# Nanobody design against a transport-associated domain protein

The target was a transport-associated domain protein from Planctomycetales.

Target sequence: MASSEAKDIPQQARTALSNSSIHALREVSVELTSEAIVLSGRVATFYHKQLAQEVVRTVLNDYPLVNSIHVEYADSH

Starting nanobody, numbered sequentially along the chain: QVQLQESGGGLVQAGGSLRLSCAASGRTSNILLMGWFRQAPGKEREFVATISWGDGITYYTDSVKGRFTISRDNAKNTVYLQMNSLKPDDTAVYYCAALYVSYGSSGGPVFHEYWGQGTQVTVSS

The two are predicted to dock like this:
């Protein structure tokens, strides 16, 4: 019974990210390790990296969070 | 909901300084993050600086590091951008943005992004 709630934490984080009106956050990946929720993926700016973190923090009470999202600077495409 | 109002833009000579302000009004207790973006004519909008509302951590795009400083005044729900050593390449419309969270009685958090109307900064050589 307690183990099923630990499995729900990554899904709650994914749901929070997918429910945002900001499409860039839907490309962020969420993994659960033995010690933390880990955010990964690529975003265009530090703003989006911080957005993803703050969104996930709203559903992660005291559970540890590691933000490993890579920031790409926009240049000529 | 939240409204954002920028001010402090204008015309300045290269090497000069400006201070932009962005005041948030409305239901401001749930702001999580604020930041500044800019867009020059014919260019994509680009990130400039951001500040986390809870812990005050800041980030800057590389081209403004050492010249621009983002700060906040929590009592006024206002974010500032101090722009020093301005260059013609800093000419753009500057936009304030905020991440806001709302809570429904039966649902989890809902995240909203708000943008200001923009303020023009023009740096002449």
């Amino acid at each position: 019974m307690a183990s099923s709630e630990a499995k729900d934490i990554p899904q709650q984080a994914r749901t929070a990210l997918s429910n945002s009106s900001i499409h860039a956050l839907r490309e962020v990946s969420v993994e659960l390790t033995s010690e933390a929720i880990v955010l990964s993926g690529r975003v265009a700016t530090f703003y989006h990296k911080q957005l993803a973190q703050e969104v996930v923090r709203t559903v992660l009470n005291d559970y540890p969070l590691v933000n490993s999202i890579h920031v790409e600077y926009a240049d000529s495409h | 909901q939240v409204q954002l109002q920028e001010s402090g833009g204008g015309l300045v000579q290269a090497g000069g300084s400006l201070r932009l302000s962005c005041a948030a009004s409305g239901r401001t207790s749930n702001i999580l993050l604020m930041g500044w973006f800019r867009q020059a004519p014919g260019k994509e909008r680009e990130f400039v600086a951001t500040i986390s509302w809870g812990d005050g951590i800041t980030y800057y795009t590389d081209s403004v590091k050492g010249r621009f400083t983002i700060s906040r005044d929590n009592a006024k729900n206002t974010v500032y951008l101090q722009m020093n050593s301005l260059k013609p390449d800093d000419t753009a419309v500057y936009y304030c943005a905020a991440l806001y969270v709302s809570y429904g009685s039966s649902g989890g958090p809902v995240f909203h992004e708000y943008w200001g109307q923009g303020t023009q900064v023009t740096v002449s050589s």

Every structure and binding outcome described here was computed, not measured.

## The CDR loops around target Q50 and E54

The first mutant, L33V+V101Y, was predicted to engage the target far more strongly than the starting design. In CDR1, V33 kept leucine's packing against target Y47, Q50 and L51 and added E54. In CDR3, Y101 reached target T58, where valine had made no steady contact. Binder T50 gained packing on target F46, while the backbone of binder I51 and S52 formed hydrogen bonds to target Q50. The shorter residue at 33 may have let CDR2 settle closer. Both mutations were carried forward.

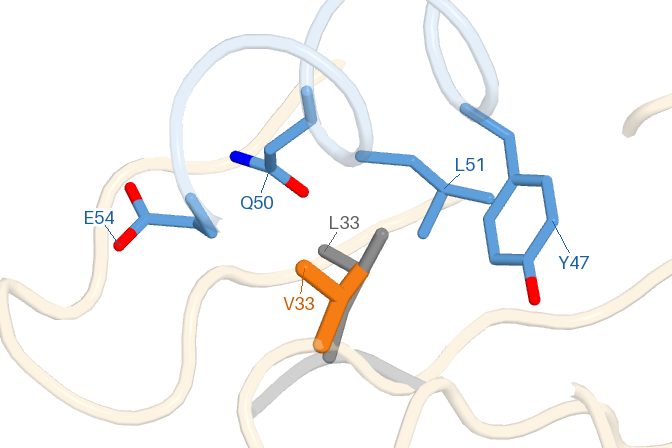
L33V beside target Y47, Q50, L51 and E54, with the old side chain gray, the new one orange and target residues blue. These views use one predicted model apiece and draw its polar contacts as dashes; some don't hold up in repeat predictions, and the text doesn't count them.

For S52T+Y100D, the predicted binding outlook was better than for the best design so far. In CDR2, T52 kept its backbone bond and packing with target Q50, but traded serine's hydrogen bond to target E54 for packing, plausibly through its extra methyl group. Binder T50 also gained packing on Q50. CDR3 position 100 made no steady contact before or after, so its share was unclear. Both mutations were kept.

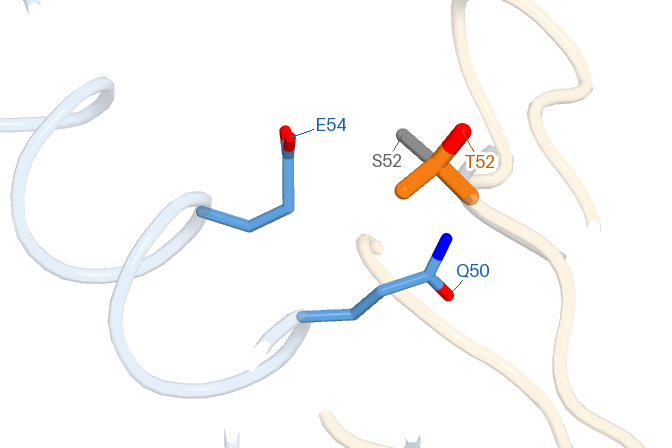
S52T beside target Q50 and E54.

D55Q+L99W was predicted to bind far more weakly than the best design so far, and no reliable bound arrangement emerged. In CDR2, D55 had formed a salt bridge with target R57, despite lying near the like charge of target E54. In CDR3, L99 had rested on target L51. Losing the charge pair or crowding in a tryptophan could each have been responsible.

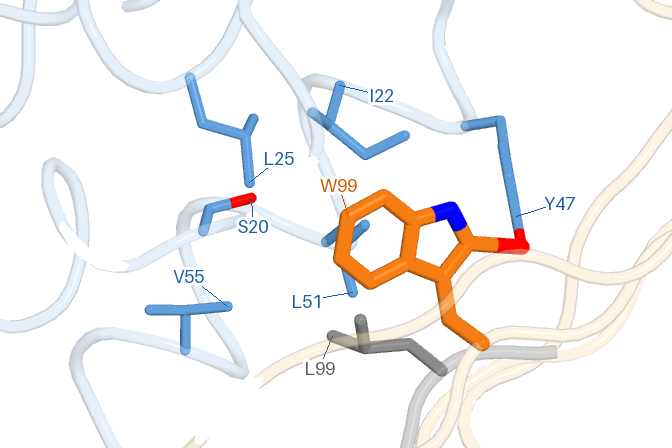
L99W with target S20, I22, L25, Y47, L51 and V55.

The L32S+I57T mutant was modelled as engaging the target much less strongly. In CDR1, S32 lost leucine's packing on target E54. In CDR2, T57 only grazed target Q50, and the backbone bonds from binder 51, 52 and 57 to that glutamine disappeared. Because a backbone is common to all residues, this suggested that the loop had shifted.

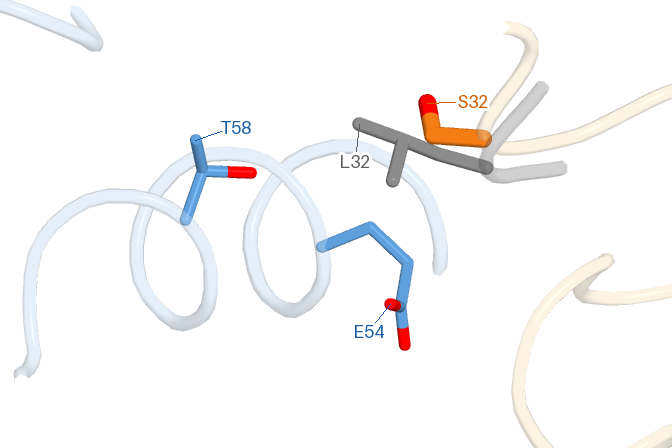
L32S near target E54 and T58.

For V33Y+P109I, the computed outlook was strongly negative, and the binder could not be placed with confidence. V33 had nestled among target Y47, Q50, L51 and E54, probably leaving little room for an aromatic ring. The simultaneous change in CDR3 removed a rigid proline that had lain against target T58 and V59.

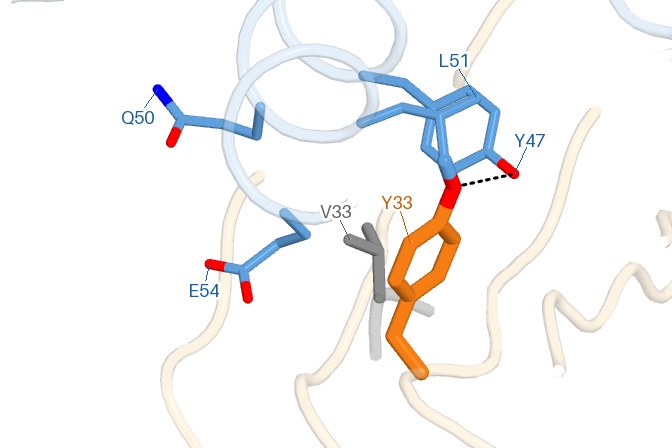
V33Y among target Y47, Q50, L51 and E54.

## The CDR2 and CDR3 sides of the interface

I57Q+L99F was expected to bind more weakly than the best design so far. F99 extended leucine's contact with target L51 to I22 and V55, a hydrophobic patch that should suit phenylalanine. However, Q57 lost the backbone bond to target Q50, binder V33 left target Y47, and binder T50 stopped packing on target F46 and Q50. New hydrogen bonds, from binder T52 to Q50 and binder P109 to target N19, evidently did not compensate.

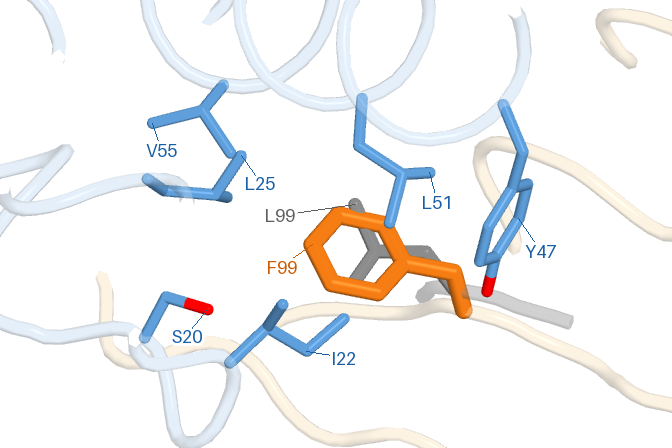
L99F with target S20, I22, L25, Y47, L51 and V55.

The CDR2 mutant T58H+Y59N engaged the target far less strongly in the prediction. Binder T58 had only brushed target Q50, and histidine made no steady contact. Binder Y59 had spanned target F46 and Q50, whereas the smaller asparagine reached only F46. The backbone bonds from binder I51 and T52 to Q50 also went, as did packing between binder A97 and target Y47. The tyrosine ring may have helped hold CDR2 in place.

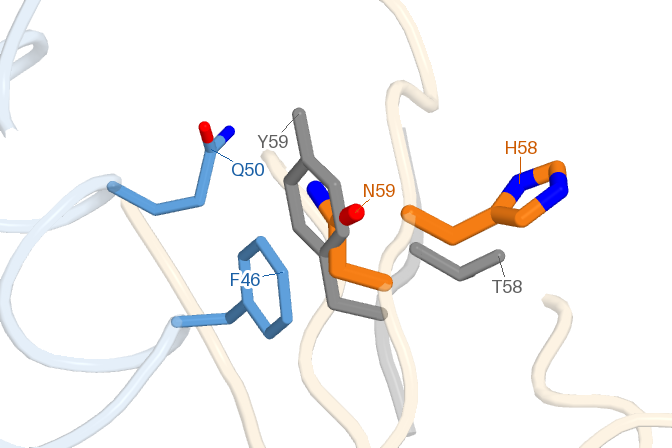
T58H+Y59N near target F46 and Q50.

The predicted outlook for Y101W+E113P, both in CDR3, was much poorer. W101 still packed on target T58 and P113 on target I22, but proline could not replace glutamate's hydrogen bond to target Y47. Binder I51 and T52 again lost their backbone bonds to target Q50, suggesting that a disturbance in one loop could spread to another.

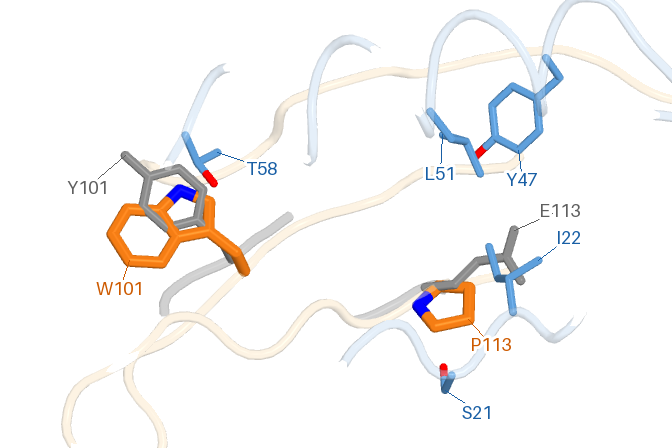
Y101W+E113P with target S21, I22, Y47, L51 and T58.

L32F+Y59H was computed to bind far more weakly and yielded no trustworthy complex. Binder L32 had packed on target E54, and binder Y59 on target F46 and Q50. Phenylalanine may have been too bulky for the first site, or histidine too short and polar for the second.

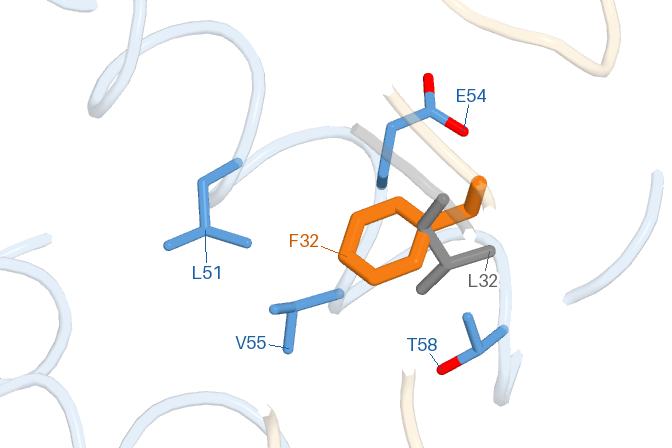
L32F near target L51, E54, V55 and T58.

The Y101S+P109L mutant was predicted to engage the target about as strongly as the best design so far, which stayed unchanged. S101 made only glancing contact with target T58. L109 preserved proline's packing on target T58 and V59, and binder F111 gained contact with V59. Either the tyrosine mattered little, or the nearby hydrophobic packing made up for its loss.

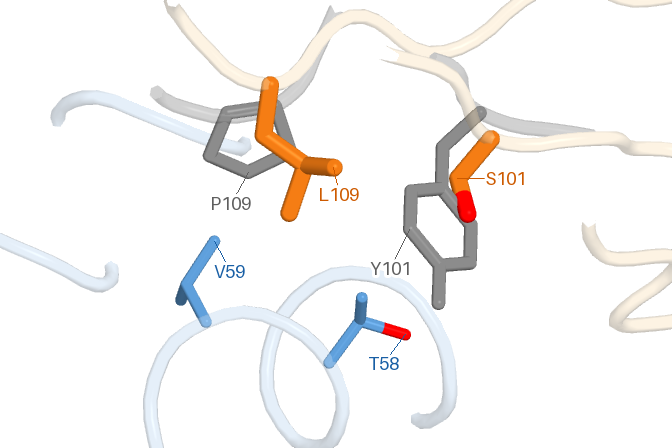
Y101S+P109L beside target T58 and V59.

## CDR2 and its neighbours at target F46, Y47 and Q50

For V33Y+I51T, the modelled outlook was sharply negative, with no dependable placement of the binder. Binder I51 had bonded to target Q50 through its backbone, which threonine could in principle also do. Both mutants carrying Y33 had given this result, pointing to crowding against target Y47, Q50, L51 and E54, although the tyrosine was never tested alone.

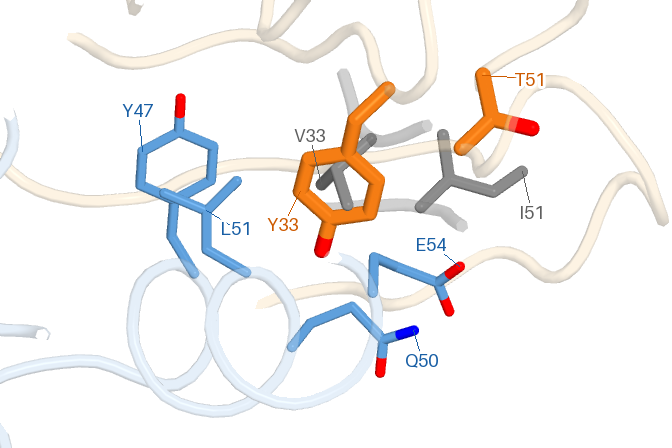
V33Y+I51T with target Y47, Q50, L51 and E54.

T52H+A98M was predicted to bind less strongly than the best design so far. H52 packed on target E54 and hydrogen-bonded to it, but gave up threonine's contacts with target Q50. Binder I51 lost its bond to Q50, and binder D55 moved away from target E54 and its salt-bridge partner R57. The larger ring may have displaced the loop. In CDR3, M98 hardly touched target Y47, just like the alanine before it.

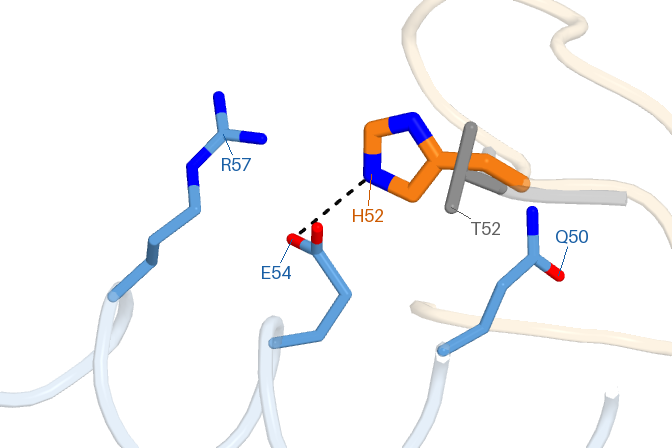
T52H near target Q50, E54 and R57.

The CDR2 mutant T50V+Y59G was expected to engage the target much more weakly. V50 retained packing on target F46, Y47 and Q50, but had no hydroxyl for threonine's hydrogen bond to Q50. G59, lacking a side chain, left Q50 and scarcely met F46. Binder V33, I51 and T52 also lost packing or backbone bonds to Q50, so the support around this glutamine seemed interdependent.

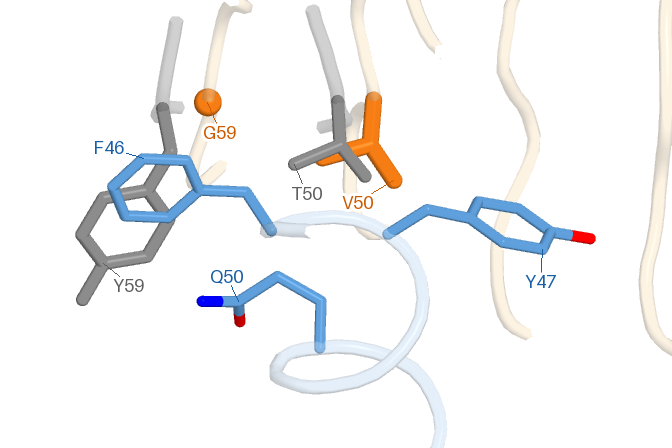
T50V+Y59G beside target F46, Y47 and Q50.

The computed outlook for L32N+I57N was far worse. N32 stayed against target E54 and added a hydrogen bond to target T58, while binder T52 and D55 gained bonds to target Q50 and Q53, respectively. However, N57 made no steady contact, and binder T50 and I51 lost their hydrogen bonds to Q50. The new polar contacts apparently could not replace the original arrangement.

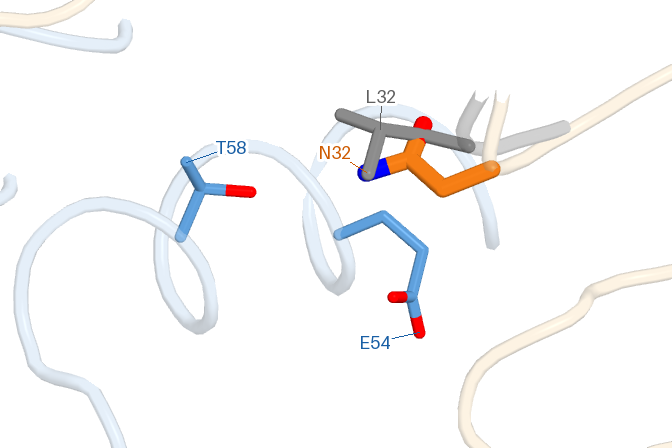
L32N beside target E54 and T58.

T52P+Y59H was modelled as binding far more weakly. P52 still packed on target Q50 but lost E54 and the backbone bond to Q50, consistent with proline's missing amide hydrogen. H59 reached only target F46. Binder T50 lost F46, and the salt bridge from binder D55 to target R57 broke, although binder P109 and F111 picked up target N19.

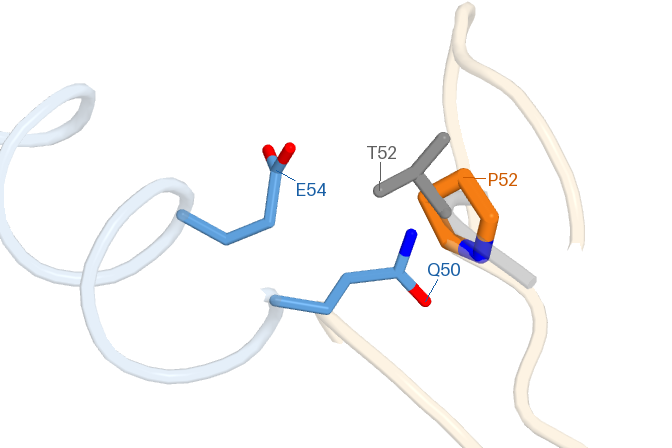
T52P beside target Q50 and E54.

The T50S+I57L mutant was predicted to engage the target far less strongly, despite its conservative changes. S50 kept the hydrogen bond to target Q50 and packing on Y47, but no longer packed on F46 or Q50, perhaps for want of threonine's methyl group. L57 retained its backbone bond to Q50, while binder I51 and T52 lost theirs and binder V33 lost its packing there. A new backbone bond between binder F111 and target S21 did not offset this.

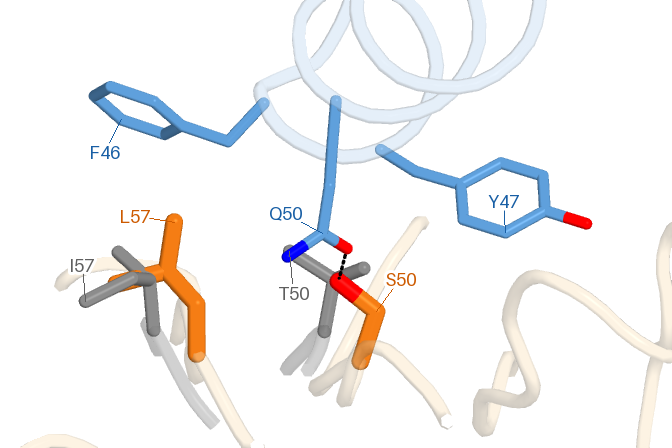
T50S+I57L with target F46, Y47 and Q50.

## The whole interface

The best design overall carried L33V+S52T+Y100D+V101Y. It had a confidently modelled interface and was predicted to bind far better than the starting nanobody.

Final sequence: QVQLQESGGGLVQAGGSLRLSCAASGRTSNILVMGWFRQAPGKEREFVATITWGDGITYYTDSVKGRFTISRDNAKNTVYLQMNSLKPDDTAVYYCAALDYSYGSSGGPVFHEYWGQGTQVTVSS

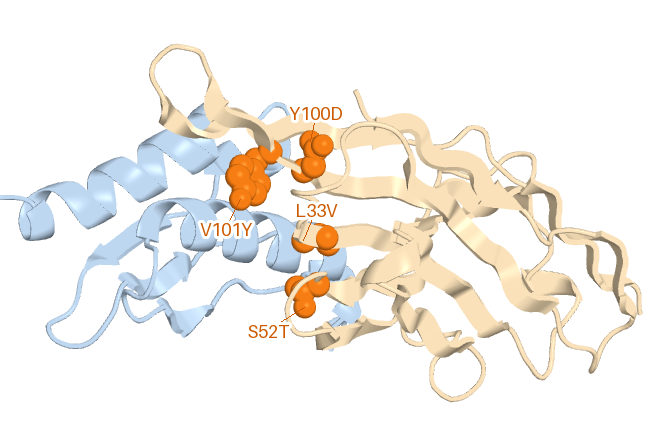
The final complex, with the target pale blue, the binder pale orange and side chains that differ from the start as orange spheres.

Because mutations came in pairs, preferences at single positions remained inferences. Above all, the predictions favored keeping CDR2 seated on target Q50, with backbone hydrogen bonds from binder 51, 52 and 57. That arrangement went with a compact valine at binder 33, threonines offering both hydroxyl and methyl groups at 50 and 52, isoleucine at 57, and a tyrosine at 59 spanning target F46 and Q50.

Around this core, the favored design set binder L32 against target E54 and an acidic residue at binder 55 against target R57. Framework F37 and F47 packed on target Y47, which also hydrogen-bonded to binder E113. CDR3 supplied hydrophobic cover, with L99 on target L51, and P109 and F111 over target V55, T58 and V59. Binder 101 and 109 appeared more tolerant, accepting serine and leucine together.

The predictions argued against large rings at binder 32, 33, 52 and 99, proline at 52 or 113, smaller residues at 59, and polar replacements at 32 or 57. Extra contacts elsewhere did not improve predicted binding when they came at the expense of the network around target Q50.